Tuning a nanobody against a DUF4376 protein

The surface this nanobody covers is mostly helical, a stretch of leucines, valines, alanines and tyrosines mixed with glutamines and charged residues. It belongs to a DUF4376 domain-containing protein from Butyricicoccus pullicaecorum, and the nanobody reaches it mainly through its CDR2 and CDR3 loops.

Target sequence: MIYAKIVDSVCINAAVFDDEATAIDFGYPVLLPDGYGIGDLYDGENWSHAPAPEPEPVDLAVVQQARQTENKAALAEWLAAHPLLWTDGKLYGVTEEDQQEMALNLMQYQVAVQAGQPAVLEWHAQKESCRTFEQQEYVSLSLAIADYVYPYLRYQESVKEAIYQAQTAEEVANVKIDYASVGS

Starting nanobody: QVKLEESGGGSVQAGGSLRLSCAASGHTIELSLVGWFRQVPGKEREGVARILVILDLKWYADSVRDRFTISQDNAKNTVYLQMNSLKLEDTAIYYCTLRPFLLSFDSGGKRVWGQGTQVTVSS

This is the structural model for those sequences.
Amino acid sequence: MIYAKIVDSVCINAAVFDDEATAIDFGYPVLLPDGYGIGDLYDGENWSHAPAPEPEPVDLAVVQQARQTENKAALAEWLAAHPLLWTDGKLYGVTEEDQQEMALNLMQYQVAVQAGQPAVLEWHAQKESCRTFEQQEYVSLSLAIADYVYPYLRYQESVKEAIYQAQTAEEVANVKIDYASVGS
Amino acid sequence: QVKLEESGGGSVQAGGSLRLSCAASGHTIELSLVGWFRQVPGKEREGVARILVILDLKWYADSVRDRFTISQDNAKNTVYLQMNSLKLEDTAIYYCTLRPFLLSFDSGGKRVWGQGTQVTVSS
């Protein structure tokens, strides 16, 4: 049989006991009926399910952190879904990872050039294999990607600031995150 | 904080030369695009020259291509604009700008501008 520990009309724990006398001795005086559990209410006679928790946060900073994480994820999803149509008529990835790889690729190219080794700048459009880029072509693409992403980064900063300035959980939840509105 | 200090502006007769300097602090210039814009009061700002320091890769506006030379001294964290064969139409406020090649997603990808230095060409 499952017995409940009740504090302030709330079931705060449940445990299995062979008999009621043992359950009472351990501080579990109420039989727990099927369909109820920890968090539910017992008024001394009847069980009921707890109402939804009060929406006001105990810790605003925790709610703000969660919203900042949501903002960061929203930008990442938006950029992954919205590649750059470049002047060659092809689509190029613009994610943070894509840009980091392009920068690393350029630095590795420079190291090879400085060491007098054969060096090639290769990159690819989406769904295509790598091809060789001329140095100026590669840099022009990289800068076009950065210019494309920059207004989204500025928007992300404005959202981060709005979340930081919020004074309640409701205000945090009402901060608009809409990357589709940028640059339109 | 990244800051740019411009110097070397002033007055010169047409056909003369000036050298502008842009010293960066708070950020190394090697993986940055550093450049110069100019503005005549009442007109839009126009690009003059820029350099990607790591590759020593340079771009020039057509109006200055054979007269101006952008260069860098990475050890001094400084970029230079050598302006030769100056014309009356080169009179403007010259601004240095710096943008990192890789935008920071954590800090919003800020671009930096200098305060500007006046160049005046007289006949």

Structures and binding changes are computed, not measured, and reflect how a structure prediction model rates each variant's interface. Numbering runs sequentially along each chain, without an antibody scheme. Every change is made to the nanobody and judged against the working design, the best so far, which begins as the starting sequence.

What does L103G do? This CDR3 leucine rests against the target's A146, Y150 and L153.

Result: The change is predicted to be harmless, but with no gain it is set aside. Glycine gives up that packing and forms a backbone hydrogen bond to the target's Q99, while the binder's F101 and L102 find new contacts. The rearrangement may offset the missing side chain.

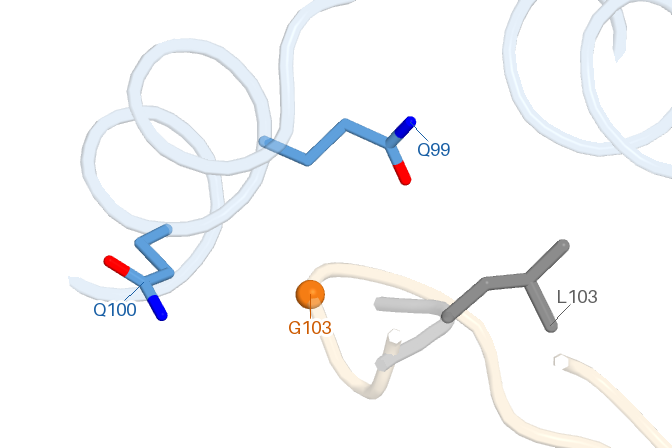
L103G near target Q99 and Q100, with the old binder laid onto the new pose; the old side chain is gray, the new one orange and target residues blue. These views use one predicted model apiece and draw its polar contacts as dashes; the text follows the consensus of the predictions, so the two can differ.

How does G108K fare? The backbone of this CDR3 glycine hydrogen-bonds to the target's R154 and E157.

Result: The modelled interface deteriorates sharply, and the model cannot place the binder reliably. With the backbone so close to the target, there may be little room for a long, charged side chain.

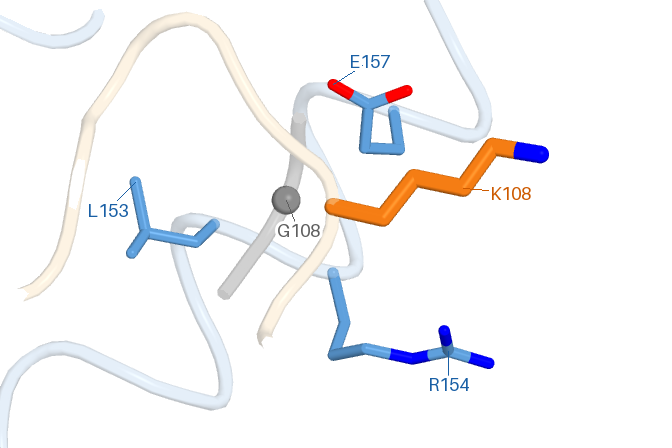
G108K with target L153, R154 and E157.

What about L102F? The leucine, also in CDR3, touches the target's Q99, Q100 and A103.

Result: This is expected to enhance affinity, and L102F enters the working design. The ring keeps the target's A103 and reaches its M102, L106 and S142, while the binder's L103 gains a backbone hydrogen bond to target Q99. A broad aromatic face probably covers this largely nonpolar patch better, enough to outweigh lost hydrogen bonds to target E157 and K160.

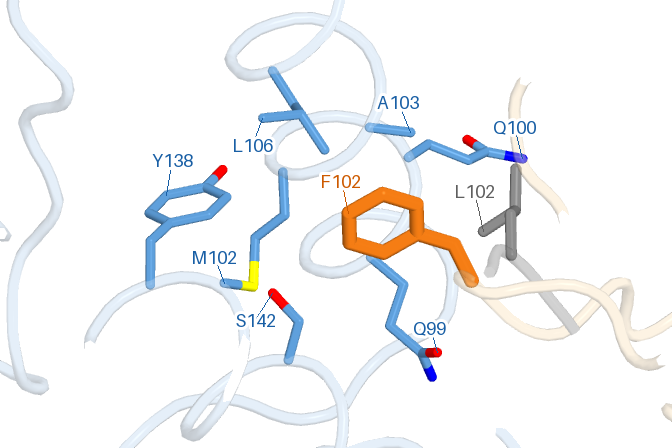
L102F among target Q99, M102, A103, L106 and S142.

What happens with F102I? The phenylalanine lies across the target's M102, A103, L106 and S142.

Result: Isoleucine is predicted to be harmful, so phenylalanine stays. The new residue touches only the target's Q99 and A103, much as leucine did. Being hydrophobic seems insufficient here without the ring's reach.

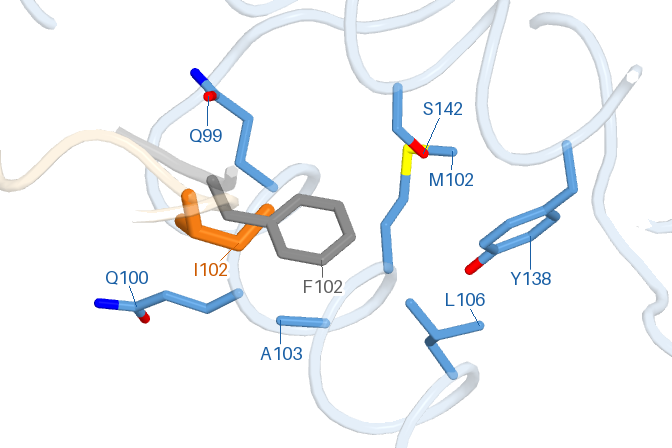
F102I among target Q99, M102, A103, L106 and S142.

How does a ring do one position along, in L103F? The leucine now contacts the target's A146, V149, Y150 and L153, and its backbone bonds to target Q99.

Result: The modelled interface deteriorates, and leucine is retained. Phenylalanine only grazes the target's Q99, Q100 and L153, and the binder's I54, L55 and W59 each lose an interaction. The ring apparently fails to settle where leucine sat and shifts the binder as far away as CDR2.

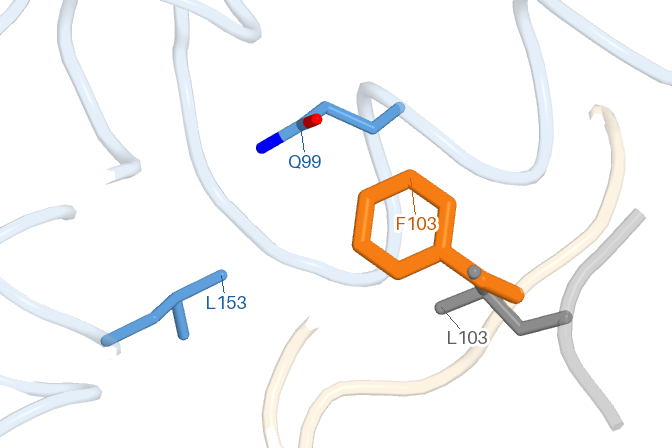
L103F near target Q99 and L153, with the old binder laid onto the new pose.

What is the effect of G109P? This CDR3 glycine sits in faint contact with the target's Y150 and L153.

Result: Affinity is expected to fall, and the change is dropped. Proline fits more closely against both residues and the binder's D106 gains a salt bridge to target K72, but the binder's L103 loses its bond to target Q99. The contacts do not clearly explain the decline; proline may restrict a backbone that needs glycine's freedom.

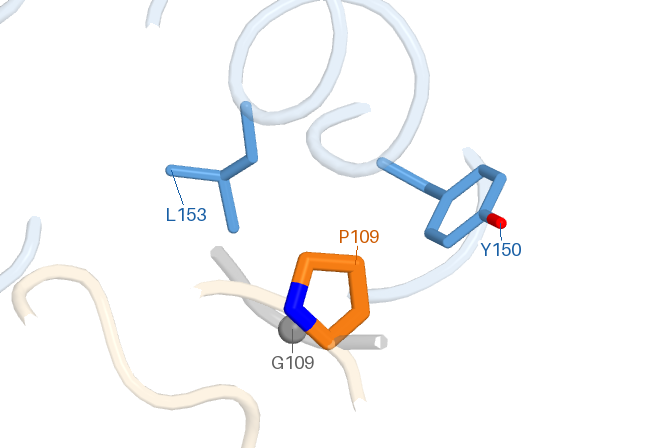
G109P beside target Y150 and L153.

Over in CDR2, what does I54K do? The isoleucine nestles against the target's L106, M107 and Q110, with a backbone hydrogen bond to that glutamine.

Result: It is predicted to be very harmful, and no dependable binding arrangement emerges. Lysine would bring a charge onto the target's leucine and methionine, which probably need a nonpolar partner.

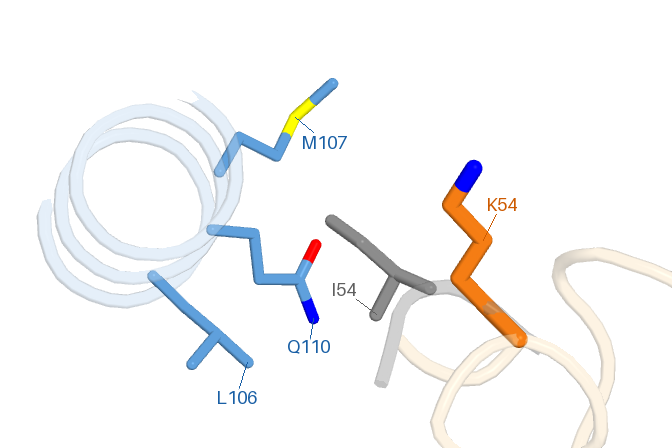
I54K with target L106, M107 and Q110.

What about L103K in CDR3? The leucine still covers the target's A146, V149, Y150 and L153 and bonds through its backbone to target Q99.

Result: The modelled interface deteriorates badly, leaving the binder's position uncertain. That patch offers no acidic partner, so burying a lysine there is likely to cost more than having no side chain at all.

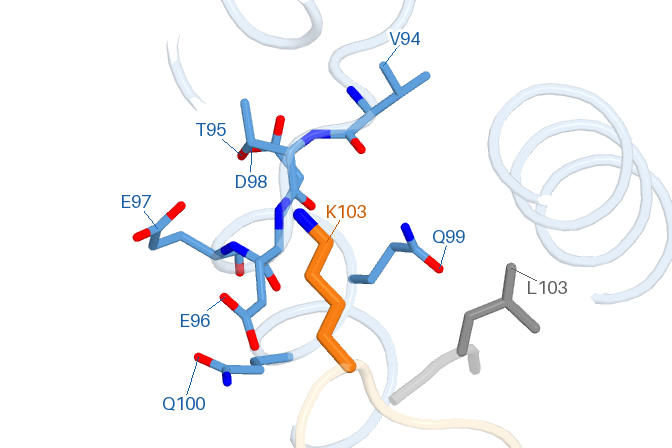
L103K near target V94 through Q100, with the variant laid onto the earlier design's pose.

How does L57M compare? At this stage the CDR2 leucine touches only the target's V139.

Result: Methionine is predicted to be helpful and joins L102F in the working design. It keeps the target's V139 and adds its Q135 and Q136, probably because a longer, flexible chain can lie along that helix. The gain comes even though the binder's R99 loses a salt bridge to target D147, its L55 leaves target Q135 and its L103 no longer bonds to target Q99.

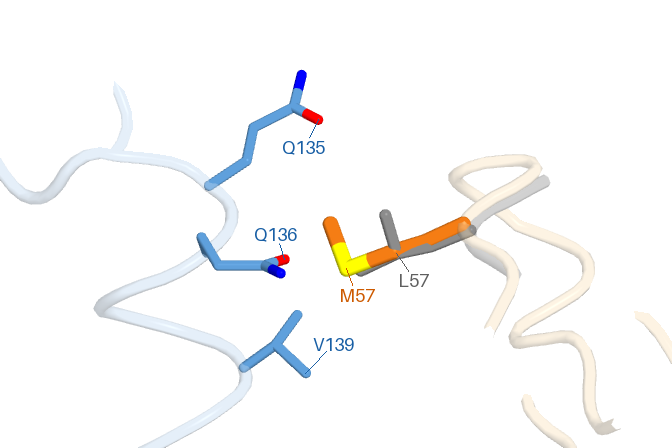
L57M beside target Q135, Q136 and V139.

With M57 in place, what does L103K do? The leucine's contacts are now the target's A146, V149, Y150 and L153.

Result: Once more the change is expected to reduce affinity greatly, and the model finds no convincing placement. The same outcome in both backgrounds supports the idea that this patch resists a buried charge.

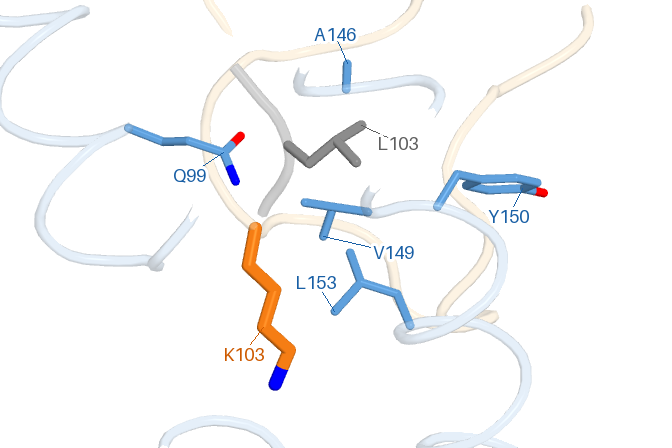
L103K near target A146, V149, Y150 and L153, with the variant laid onto the earlier design's pose.

And L103W? It replaces the same leucine, lying on the target's A146, V149, Y150 and L153.

Result: The modelled interface improves, so the working design becomes L57M + L102F + L103W. Tryptophan covers the target's A146, Y150 and L153 and hydrogen-bonds to the backbone of that alanine, while the binder's D106 gains a salt bridge to target K72. The indole NH may anchor the ring in a way phenylalanine cannot, although phenylalanine was tried before M57 was present.

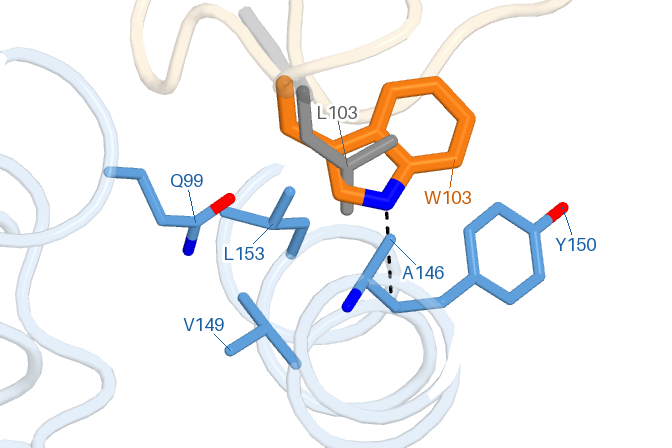
L103W among target Q99, A146, V149, Y150 and L153.

What follows from D106R? This CDR3 aspartate has the salt bridge to the target's K72 and a backbone hydrogen bond to its K160.

Result: A large loss of affinity is predicted, so aspartate stays. Arginine makes neither bond and merely brushes the target's K160. The likely trouble is a positive charge facing the target's lysines.

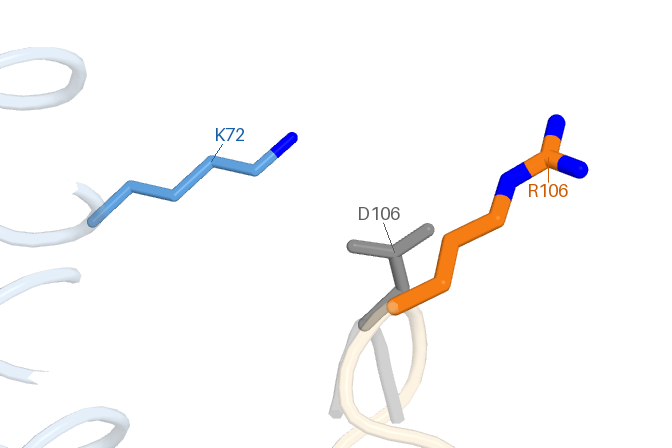
D106R with target K72.

What does K110F do? The CDR3 lysine lies against the target's E157 and forms a salt bridge with it.

Result: The modelled interface holds about level, and the working design is unchanged. Phenylalanine makes no lasting contact, while the binder's W103 picks up target V149. The salt bridge seems to contribute little, as is common for exposed ion pairs.

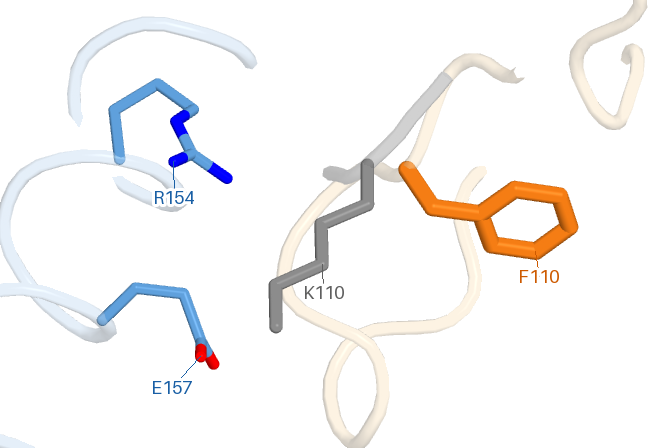
K110F with target R154 and E157.

How about S104A? This CDR3 serine has no consistent partner on the target.

Result: Alanine is predicted to be harmless but is not adopted. It lightly touches the target's E96 and L153; the binder's F105 gains target T95 and its D106 loses the bridge to target K72. The serine hydroxyl appears dispensable, and that bridge may be too.

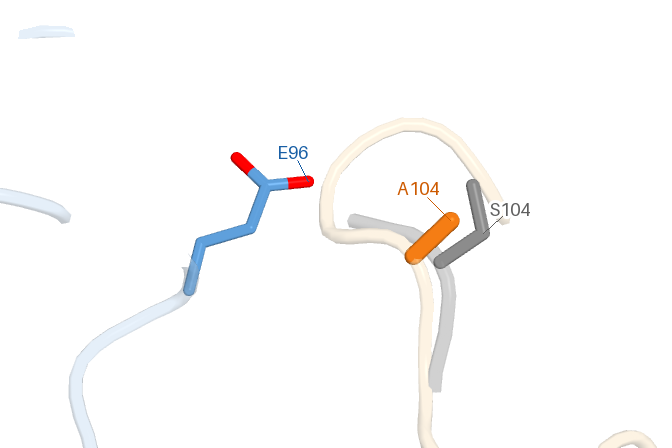
S104A near target E96.

What is the outcome of G108E? The glycine's backbone currently hydrogen-bonds to the target's R154.

Result: Glutamate is expected to reduce affinity and is left out. The hydrogen bond disappears, and the new carboxylate sits near the like charge of target E157. Since lysine also fared poorly, glycine's small size or flexibility probably matters, with target charges of both signs close by.

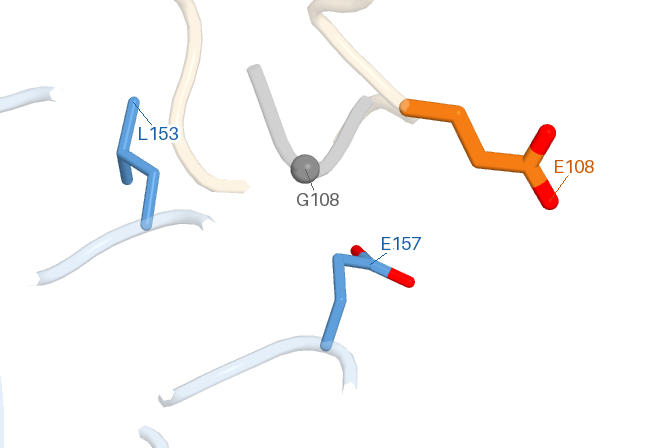
G108E with target L153 and E157.

What does F105L do? This CDR3 phenylalanine sits among the target's L75, L79, E96, V149 and L153.

Result: The modelled interface deteriorates severely, and phenylalanine is kept. Leucine retains only the target's L75 and E96, and the binder's G108 loses its bond to target R154. The full ring seems necessary to span this pocket between helices and steady the loop.

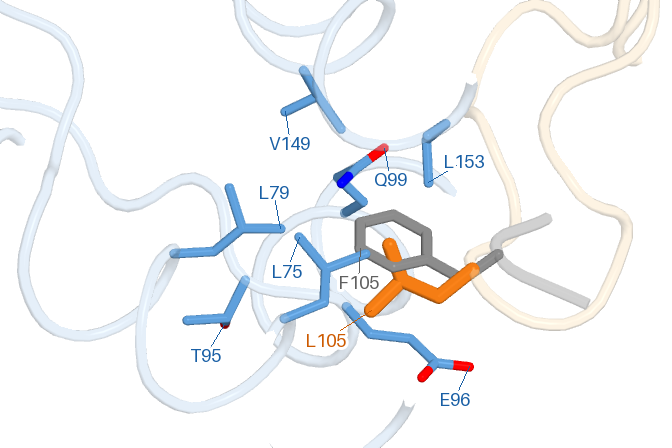
F105L among target L75, L79, E96, V149 and L153.

The best design overall is L57M + L102F + L103W. Its modelled interface is far better than that of the starting nanobody, and the model places it with confidence.

Final nanobody: QVKLEESGGGSVQAGGSLRLSCAASGHTIELSLVGWFRQVPGKEREGVARILVILDMKWYADSVRDRFTISQDNAKNTVYLQMNSLKLEDTAIYYCTLRPFFWSFDSGGKRVWGQGTQVTVSS

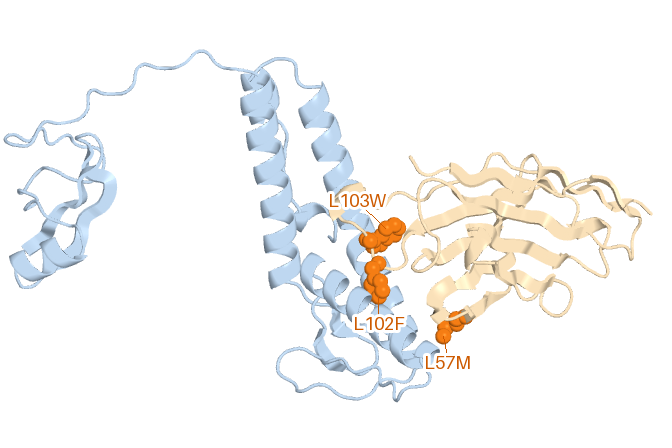
The final complex, with the target pale blue, the binder pale orange and the side chains that differ from the start as orange spheres.

For this target, the predictions favor a CDR3 with well-fitted aromatic side chains. The binder's F105 spans target L75, L79, V149 and L153, and its F102 covers target M102, A103 and L106; smaller aliphatic residues do worse at both. Binder position 103 does best with tryptophan, which combines packing with a hydrogen bond to the target's A146 backbone. The binder's F101 also lies in this interface, though it was never varied.

In CDR2, the predictions favor nonpolar residues: I54 against the target's L106 and M107, and methionine at 57 along the target's Q135, Q136 and V139. Later in CDR3 they favor aspartate at 106, facing the target's lysines, and glycine at 108 and 109. Binder positions 104 and 110 tolerate the replacements tried. The changes to avoid are lysine at binder positions 54 or 103, phenylalanine at 103, a smaller side chain at 102 or 105, arginine at 106, either charge at 108 and proline at 109.